# Tuning a nanobody against an AbiEi antitoxin domain protein

The starting design is a 126-residue nanobody that rests its three binding loops, CDR1 to CDR3, against an AbiEi antitoxin C-terminal domain-containing protein from Rhodococcus sp. NCIMB 12038. Every structure here is computed, and every verdict on binding comes from a prediction about the interface, with nothing measured.

Target sequence: MLPTVYSLEEPDTYDRCAAVSAWRPAAVLSRRTAAWLYGWLPEPTVVEATIPRGHRVTPPDWLRLYRRDLAPHSVSTVTLLPAVSPAQALFDCAVVMPERDVASLVDAELNRSVEPDEFRDLCLTHRGRHGTPTAQRLLRHASLRGVGTRARTRPRAQPSRIRTRAQPADEIIAAVRKRRRSRRPK

Starting nanobody: QVQLQESGGGLVQAGGSLRLSCAASGSTSKIIITGWYRQAPGKEREFVAGIYRWGFINYADSVKGRFTISRDNAKNTVYLQMNSLKPEDTAVYYCAVLLRPVAGGPPPPPEDMDYWGQGTQVTVSS

Modelled complex:
């Protein structure tokens, strides 16, 4: 469905993510898809991405597009693919997932891969929007547990496991297009 | 689960060439990055060259223009052609693969890689 970005021999989820980035350079992998890219959640069945408000597009049934404006600091890169930052990804999960399912994720990643102040700033920036009270509640709950447990030295998130420095999106797109053109018939 | 087998190391005079091979078996369709790393005596393991599933290639500055990474998908094998070798290229060379996405730009640090080969010695005499 996405034009010319990939040639199919049973694409996996990473192939589909790369195709989205090649098809729409402004698209930013988001929500559960971004959480999967960070290693927090199992492989999603639907790729989720954010695009700027603008032209209408009709995505294929395996791709869900969300039209929203992302702050520049909420955009990062995972393995050459544009994706929302860890803080934005965790906030998205807290907004869209049932609280029971996401509470342990928030506990595990806050103060590890996600700075609490960044998560709090997202709650403040999105005040009054659907799901933000749940995210705020989860932040408070994790902070109370963190305070009690922090008296027992918890390891900080390891920076080397999350890297935000990345190749420009156009290099990713060129590599995807080059692979397609270099494919040989059986 | 991926198994990696390096080959092609050896002793060569400065200015010479070697070609390393990394043959992969197992869940090879999940590989996102294949990389060559090296470790000289008394030094930390360092990145040499990498190839991404989509064909993006990256080199350490110290080897650019002398080393070439390539891939044969039919054989699940990645090659490192090493030309104009210098004594400072002497090290154990390791092949490594990453099967899942990780944040950060190239190159992946050694601690992010999922599976490693056993290594092959390259010795460059002056």

Residues are numbered sequentially along each chain, without an antibody numbering scheme. In the nanobody's CDR1, Ile32 leans on target Tyr14. In CDR2, Arg53 forms salt bridges with target Asp12 and Asp15, Trp54 lies against target Tyr14, Ala175, Val176 and Arg179, and Tyr52 and Phe56 cover target Leu80.

In CDR3, Pro101 sits against target Trp36 and Leu37, Val102 hydrogen-bonds to target Thr79, Ala103 meets target Tyr38 and Ile162, and Pro106 rests on target Leu80. Each change below is made to the nanobody and judged against the working design, the best one up to that point.

## V102I

The nanobody is altered by V102I, and its predicted grip on the target stays about as it was. The pose shifts, but isoleucine keeps valine's hydrogen bonds to target Thr79. These come from the CDR3 backbone, which may explain why an extra side-chain carbon matters so little. The working design keeps Val102.

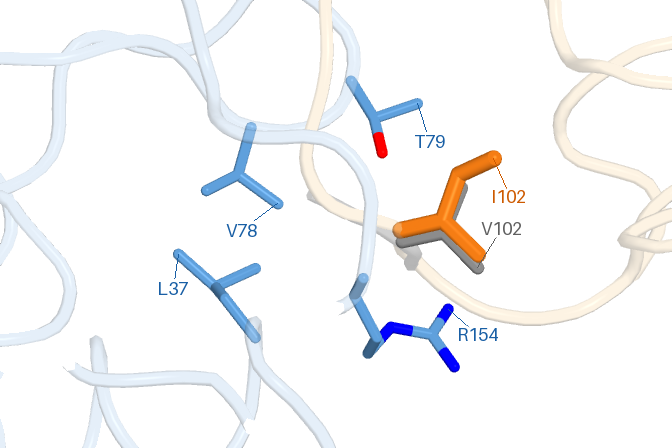
V102I near target Leu37, Val78, Thr79 and Arg154, with the old binder overlaid on the new pose; in close-ups the old side chain is gray, the new one orange and target residues blue. Here and below, any dashes link polar atoms that lie close in one sampled model; only those that persist from model to model count as bonds in the text.

## G105E

With G105E, the nanobody is predicted to bind more tightly. Gly105 in CDR3 only grazes target Arg163, and the glutamate finds no lasting partner. As the pose shifts, the nanobody's Ile33 reaches target Thr79, and its Arg53 is no longer close to the like charge of target Arg179. That relief may help, as may a negative charge near an arginine-rich target loop. Glu105 joins the working design.

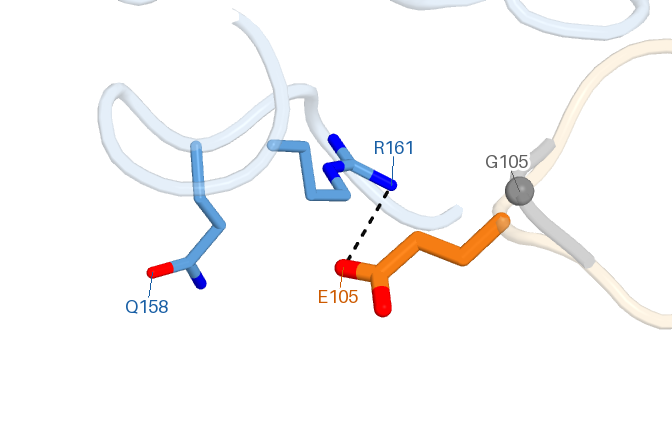
G105E near target Gln158 and Arg161, with the old binder overlaid on the new pose.

## I33D

Introducing I33D increases the computed affinity. Ile33 in CDR1 rests on target Thr79, whereas the short, charged aspartate makes no consistent contact. The nanobody's Trp54 also lets go of target Tyr14. With only losses on view, the contacts do not explain the gain. Asp33 is carried forward.

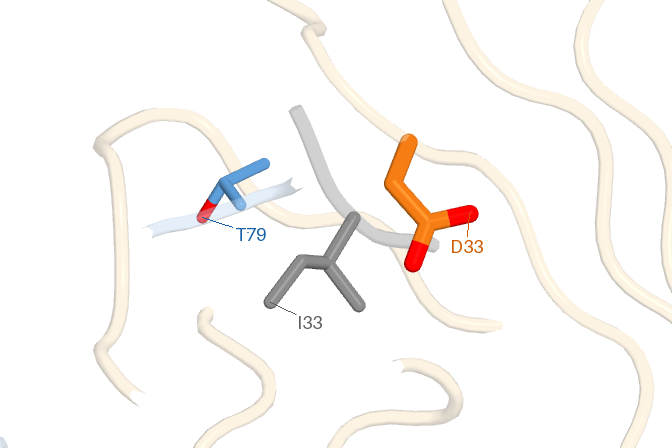
I33D beside target Thr79.

## A103W

As a variant of the working design, A103W is a stronger predicted binder. At this point, Ala103 in CDR3 reaches only target Tyr38. Tryptophan keeps that contact, spreads across target Pro86, Ser113 and Pro155, and hydrogen-bonds to target Ser76. Its broad ring, which carries a hydrogen-bond donor, seems well matched to a partly polar surface that alanine leaves uncovered.

The pose adjusts too, with the nanobody's Trp54 and Pro101 taking over from Arg53 against target Tyr14. Trp103 becomes part of the working design.

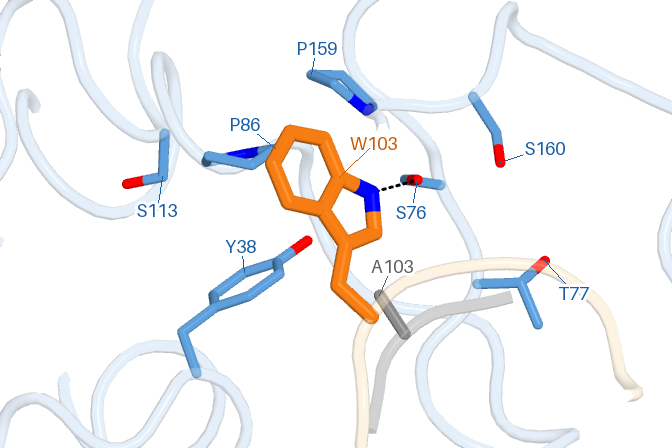
A103W among target Tyr38, Ser76, Thr77, Pro86, Ser113, Pro159 and Ser160.

## F56M

Modelled in complex with the target, F56M appears to be a weaker binder. Both side chains at this CDR2 position touch target Leu80, though the pose moves. Methionine is hydrophobic but flexible, and a flat, rigid ring probably makes a better cover for the leucine. Phe56 stays.

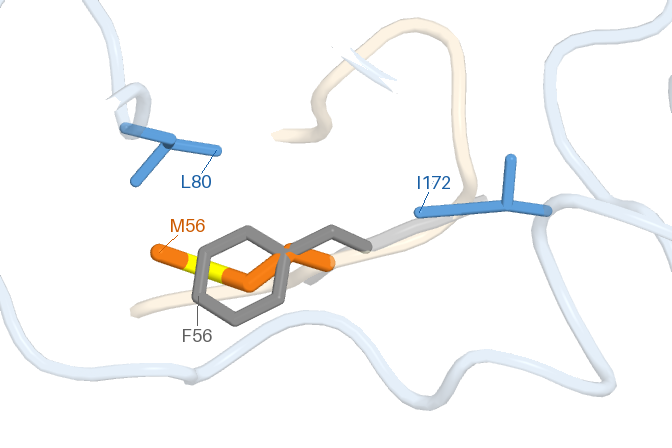
F56M with target Leu80 and Ile172.

## P101F

The change P101F greatly loosens the predicted grip. Pro101 in CDR3 lies against target Tyr14 and Leu37 in the working design, while the variant cannot be placed reliably on the target. Proline is compact and restricts the backbone, so phenylalanine may both crowd the site and relax the loop's shape. Pro101 is retained.

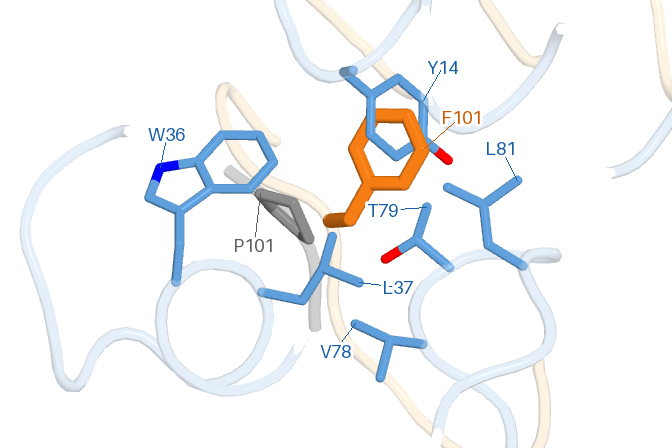
P101F overlaid on the earlier design's pose, near target Tyr14, Trp36, Leu37 and Thr79.

## E105Y

With E105Y, the nanobody is expected to bind more loosely. Glu105 has no stable partner, while tyrosine settles against target Leu80 in a shifted pose. An added contact is therefore no guarantee of a better interface. The lost negative charge or the displaced pose may cost more than the ring supplies, and Glu105 remains.

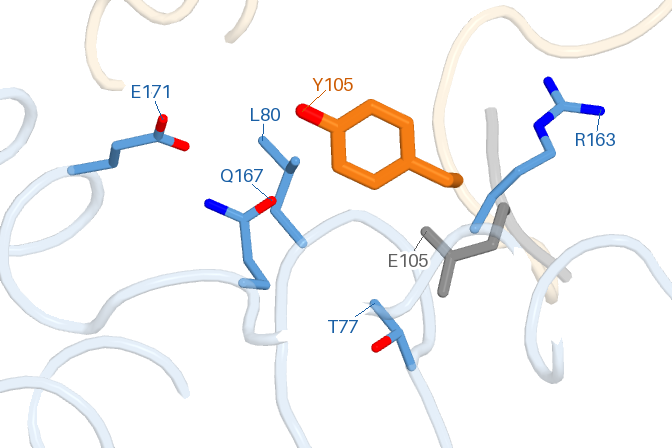
E105Y near target Thr77, Leu80, Arg163, Gln167 and Glu171.

## D33V

Introducing D33V raises the predicted affinity. Asp33 has no regular contact with the target, and valine just brushes target Thr79. The pose shifts, returning the nanobody's Arg53 to target Tyr14 while its Trp54 and Pro101 leave that ring.

Aspartate improved on isoleucine here, and valine now improves on aspartate, so neither charge nor hydrophobicity alone accounts for the pattern. A shorter side chain may simply let the neighboring loops settle better. The working design takes Val33.

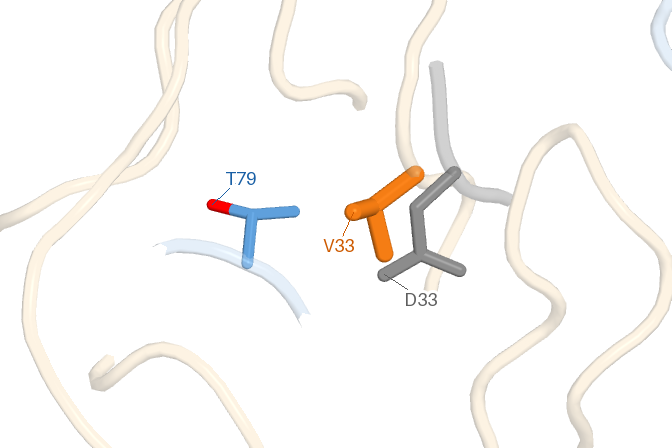
D33V beside target Thr79.

## G104K

As a variant of the working design, G104K is a far weaker predicted binder. Gly104 in CDR3 makes a backbone-to-backbone hydrogen bond with Thr77, in a strand of the target. With lysine, no dependable pose emerges. Such a close approach may leave little room for a side chain, or need a backbone bend that comes most easily to glycine. Gly104 is kept.

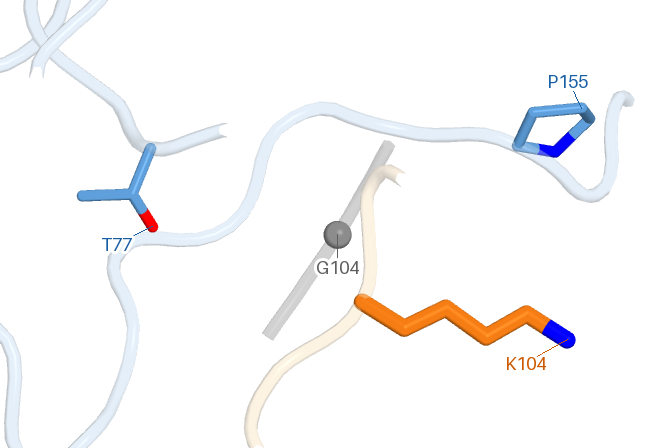
G104K with target Thr77 and Pro155.

## F56M on the Val33 background

Modelled on the updated working design, F56M again looks like a weaker binder. Phe56 now touches target Arg165 and Ala166 as well as Leu80, and methionine holds on to Leu80 alone. The pose moves, and the nanobody's Trp103 loses target Ser113. The same result in two backgrounds supports a preference for the aromatic ring, so Phe56 stays.

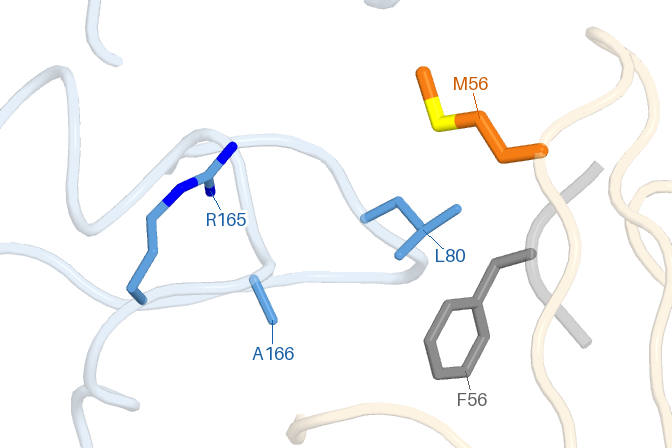
F56M with target Leu80, Arg165 and Ala166.

## W103L

Altering the nanobody by W103L loosens its computed grip. Trp103 currently covers target Tyr38, Pro86, Ser113 and Arg154 and hydrogen-bonds to Ser76. Leucine keeps Tyr38 and picks up target Ala157, but gives up the rest. In the shifted pose, the salt bridge from the nanobody's Asp112 to target Arg154 also breaks.

Like alanine, leucine lacks both the reach and the hydrogen-bond donor that seem to suit this site. The working design keeps Trp103.

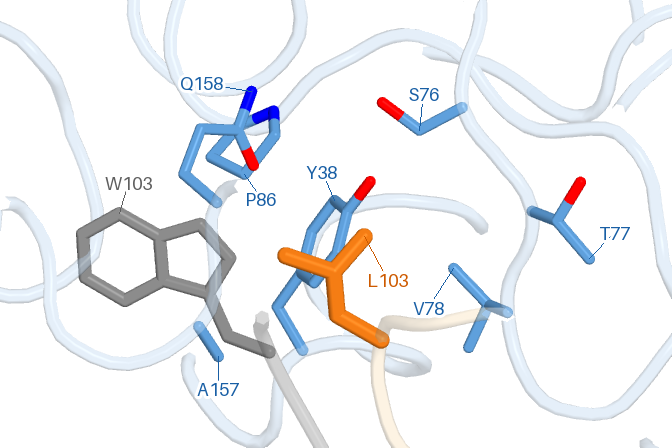
W103L among target Tyr38, Ser76, Pro86, Ala157 and Gln158.

## E105I

With E105I, predicted binding is much looser. Glu105 by now rests against target Ala157, whereas isoleucine only skims target Arg163 and Pro168. The pose changes, and the nanobody's Ile32 gains a contact with target Thr79. A branched, oily side chain is plausibly a poor substitute for an acid beside this basic loop. Glu105 is retained.

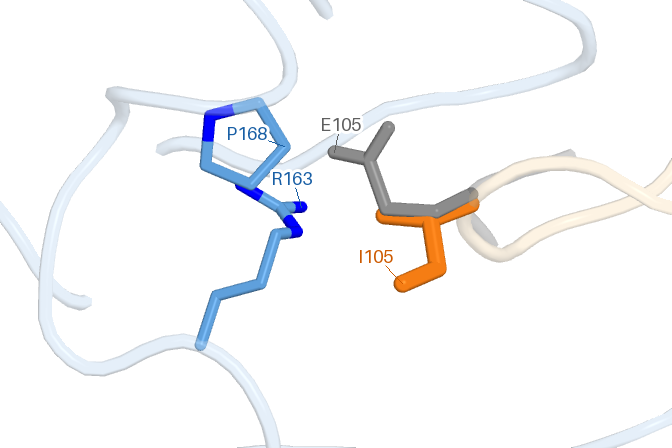
E105I near target Arg163 and Pro168, with the old binder overlaid on the new pose.

## G104P

Introducing G104P sharply decreases the expected affinity, and the model cannot settle on a bound arrangement. Gly104 pairs its backbone with that of target Thr77. Proline has no backbone NH and allows only a narrow range of angles, either of which could disrupt the pairing. Together with lysine, it suggests that this position needs glycine's small size or flexibility. Gly104 stays.

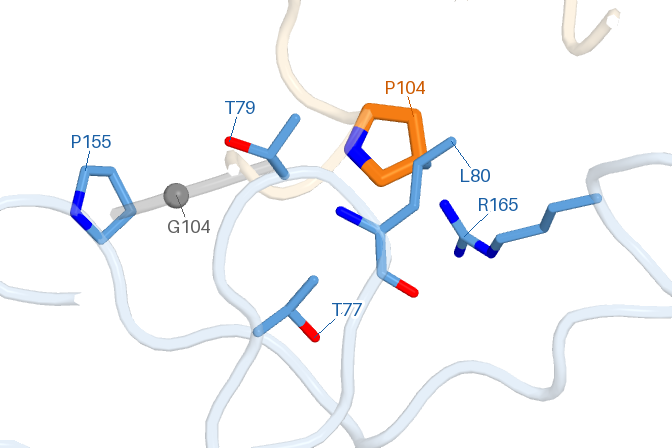
G104P overlaid on the earlier design's pose, near target Thr77, Thr79, Leu80, Pro155 and Arg165.

## I32K

As a variant of the working design, I32K is predicted to be a much weaker binder. Ile32 in CDR1 lies against target Tyr14, and the lysine version yields no trustworthy pose. Target Asp12 and Asp15 are nearby and could in principle attract a lysine, but they already pair with the nanobody's Arg53. The nonpolar contact with the tyrosine ring appears more valuable, and Ile32 remains.

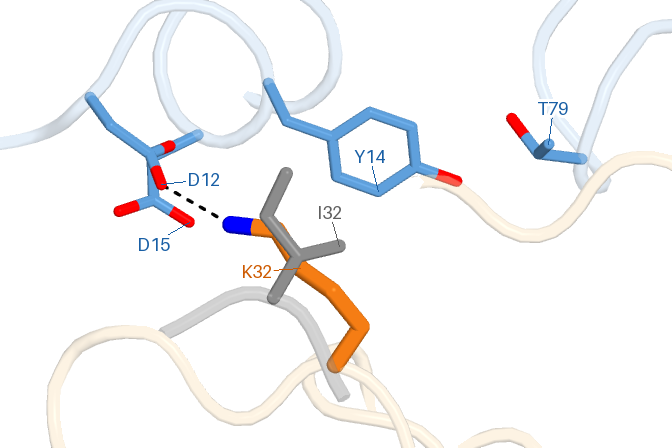
I32K near target Asp12, Tyr14, Asp15 and Thr79.

## L98H

Modelled with the target, L98H appears to bind far more weakly. Leu98, near the base of CDR3, only lightly touches target Thr79, yet histidine leaves the placement of the whole nanobody uncertain. So faint a contact does not explain the drop. The leucine may support the loop from within, in a way that a polar ring cannot. Leu98 is kept.

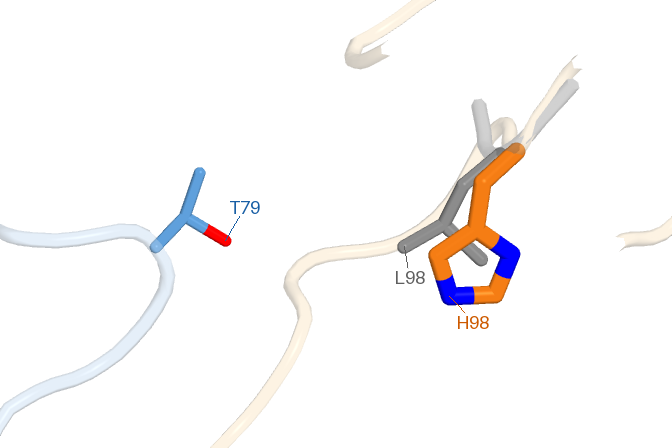
L98H beside target Thr79.

## E105F

The change E105F loosens the modelled grip considerably. Glutamate's contact with target Ala157 gives way to one between phenylalanine and target Pro168. The nanobody's Trp103 reaches Ala157 in the shifted pose, but its Asp112 loses the salt bridge with target Arg154.

Tyrosine, isoleucine and phenylalanine all fall short here, which fits a preference for negative charge over uncharged bulk. That remains an inference, since Glu105 forms no salt bridge of its own. The working design keeps it.

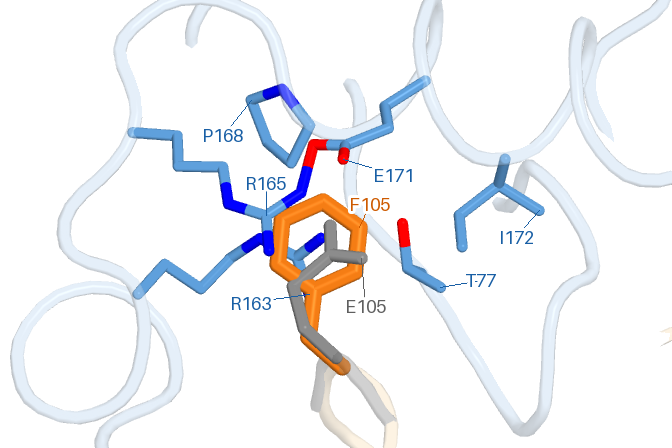
E105F near target Arg163, Arg165, Pro168 and Glu171, with the old binder overlaid on the new pose.

## P101T

With P101T, the nanobody is predicted to bind far more loosely. Pro101 now nestles against target Trp36 and Leu37, and threonine gives no credible pose. Threonine is close to proline in size, so crowding alone cannot account for the results at this position. The loss of the ring's backbone restraint is a likelier common cause, and Pro101 stays.

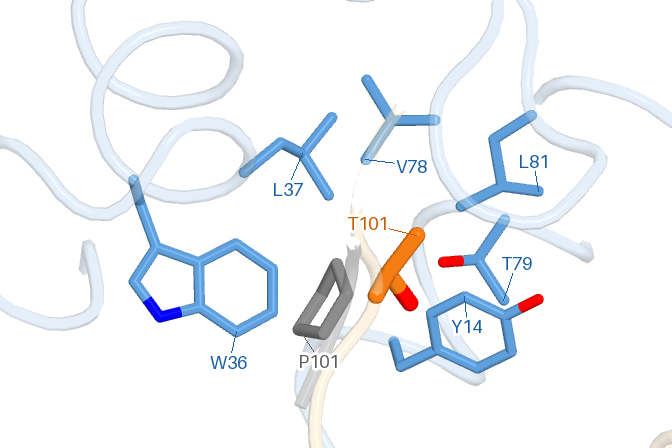
P101T overlaid on the earlier design's pose, near target Tyr14, Trp36, Leu37 and Thr79.

## P101L

Introducing P101L greatly lowers the predicted affinity. Leucine is chemically a natural partner for target Trp36 and Leu37, which Pro101 contacts, yet the variant has no well-defined position on the target. Aromatic, polar and aliphatic replacements all fare similarly, suggesting that proline shapes CDR3 just ahead of its backbone hydrogen bonds. Pro101 is retained.

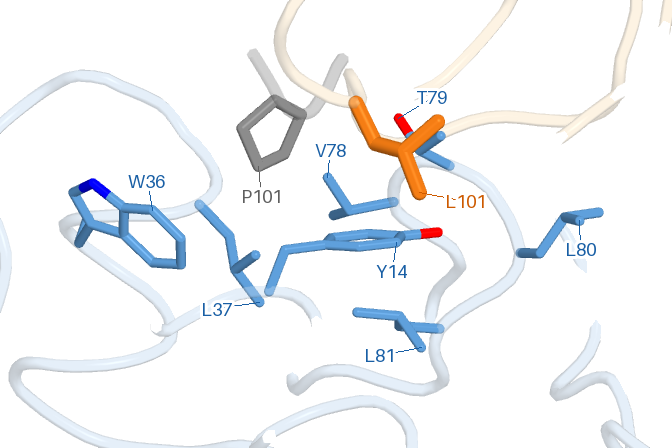
P101L overlaid on the earlier design's pose, near target Tyr14, Trp36, Leu37, Thr79 and Leu80.

## The resulting design

The best design overall is the one reached with D33V. Relative to the start it carries I33V+A103W+G105E, and it is predicted to bind far better, with a confidently modelled interface.

Final nanobody: QVQLQESGGGLVQAGGSLRLSCAASGSTSKIIVTGWYRQAPGKEREFVAGIYRWGFINYADSVKGRFTISRDNAKNTVYLQMNSLKPEDTAVYYCAVLLRPVWGEPPPPPEDMDYWGQGTQVTVSS

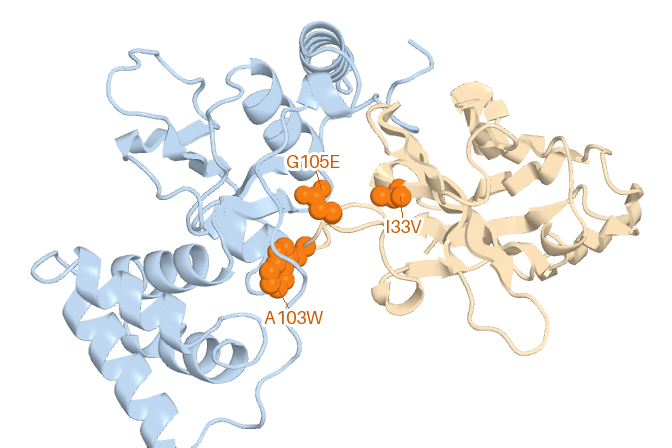
The whole final complex, with the target pale blue, the nanobody pale orange and the side chains that differ from the start as orange spheres.

## What this target wants from a binder

The predictions favor a CDR3 that lays its backbone along target Thr77 and Thr79. On the nanobody, that means proline at 101 against target Trp36 and Leu37, valine or isoleucine at 102, and glycine at 104. Position 103 does best with tryptophan, which spans target Tyr38, Pro86, Ser113 and Arg154 and hydrogen-bonds to Ser76. Glutamate is preferred at 105, beside the target's arginine-rich loop.

Around that core, the models favor nonpolar Ile32 against target Tyr14, aromatic Phe56 over target Leu80, a short side chain at 33, ideally valine among those tried, and leucine at 98. The nanobody's Arg53 and Asp112 supply salt bridges, Trp54 lies along the target helix bearing Ile172 to Arg179, and Tyr52 and Pro106 also cover target Leu80. These residues were never varied, so their importance is untested.

The predictions argue most strongly against replacing Pro101 or Gly104, putting lysine at 32 or histidine at 98, and adding hydrophobic bulk at 105. Trading the rings at 56 and 103 for methionine and leucine also costs predicted binding. A larger side chain pays off at 103, while the positions that appear to set the loop's shape are best left alone.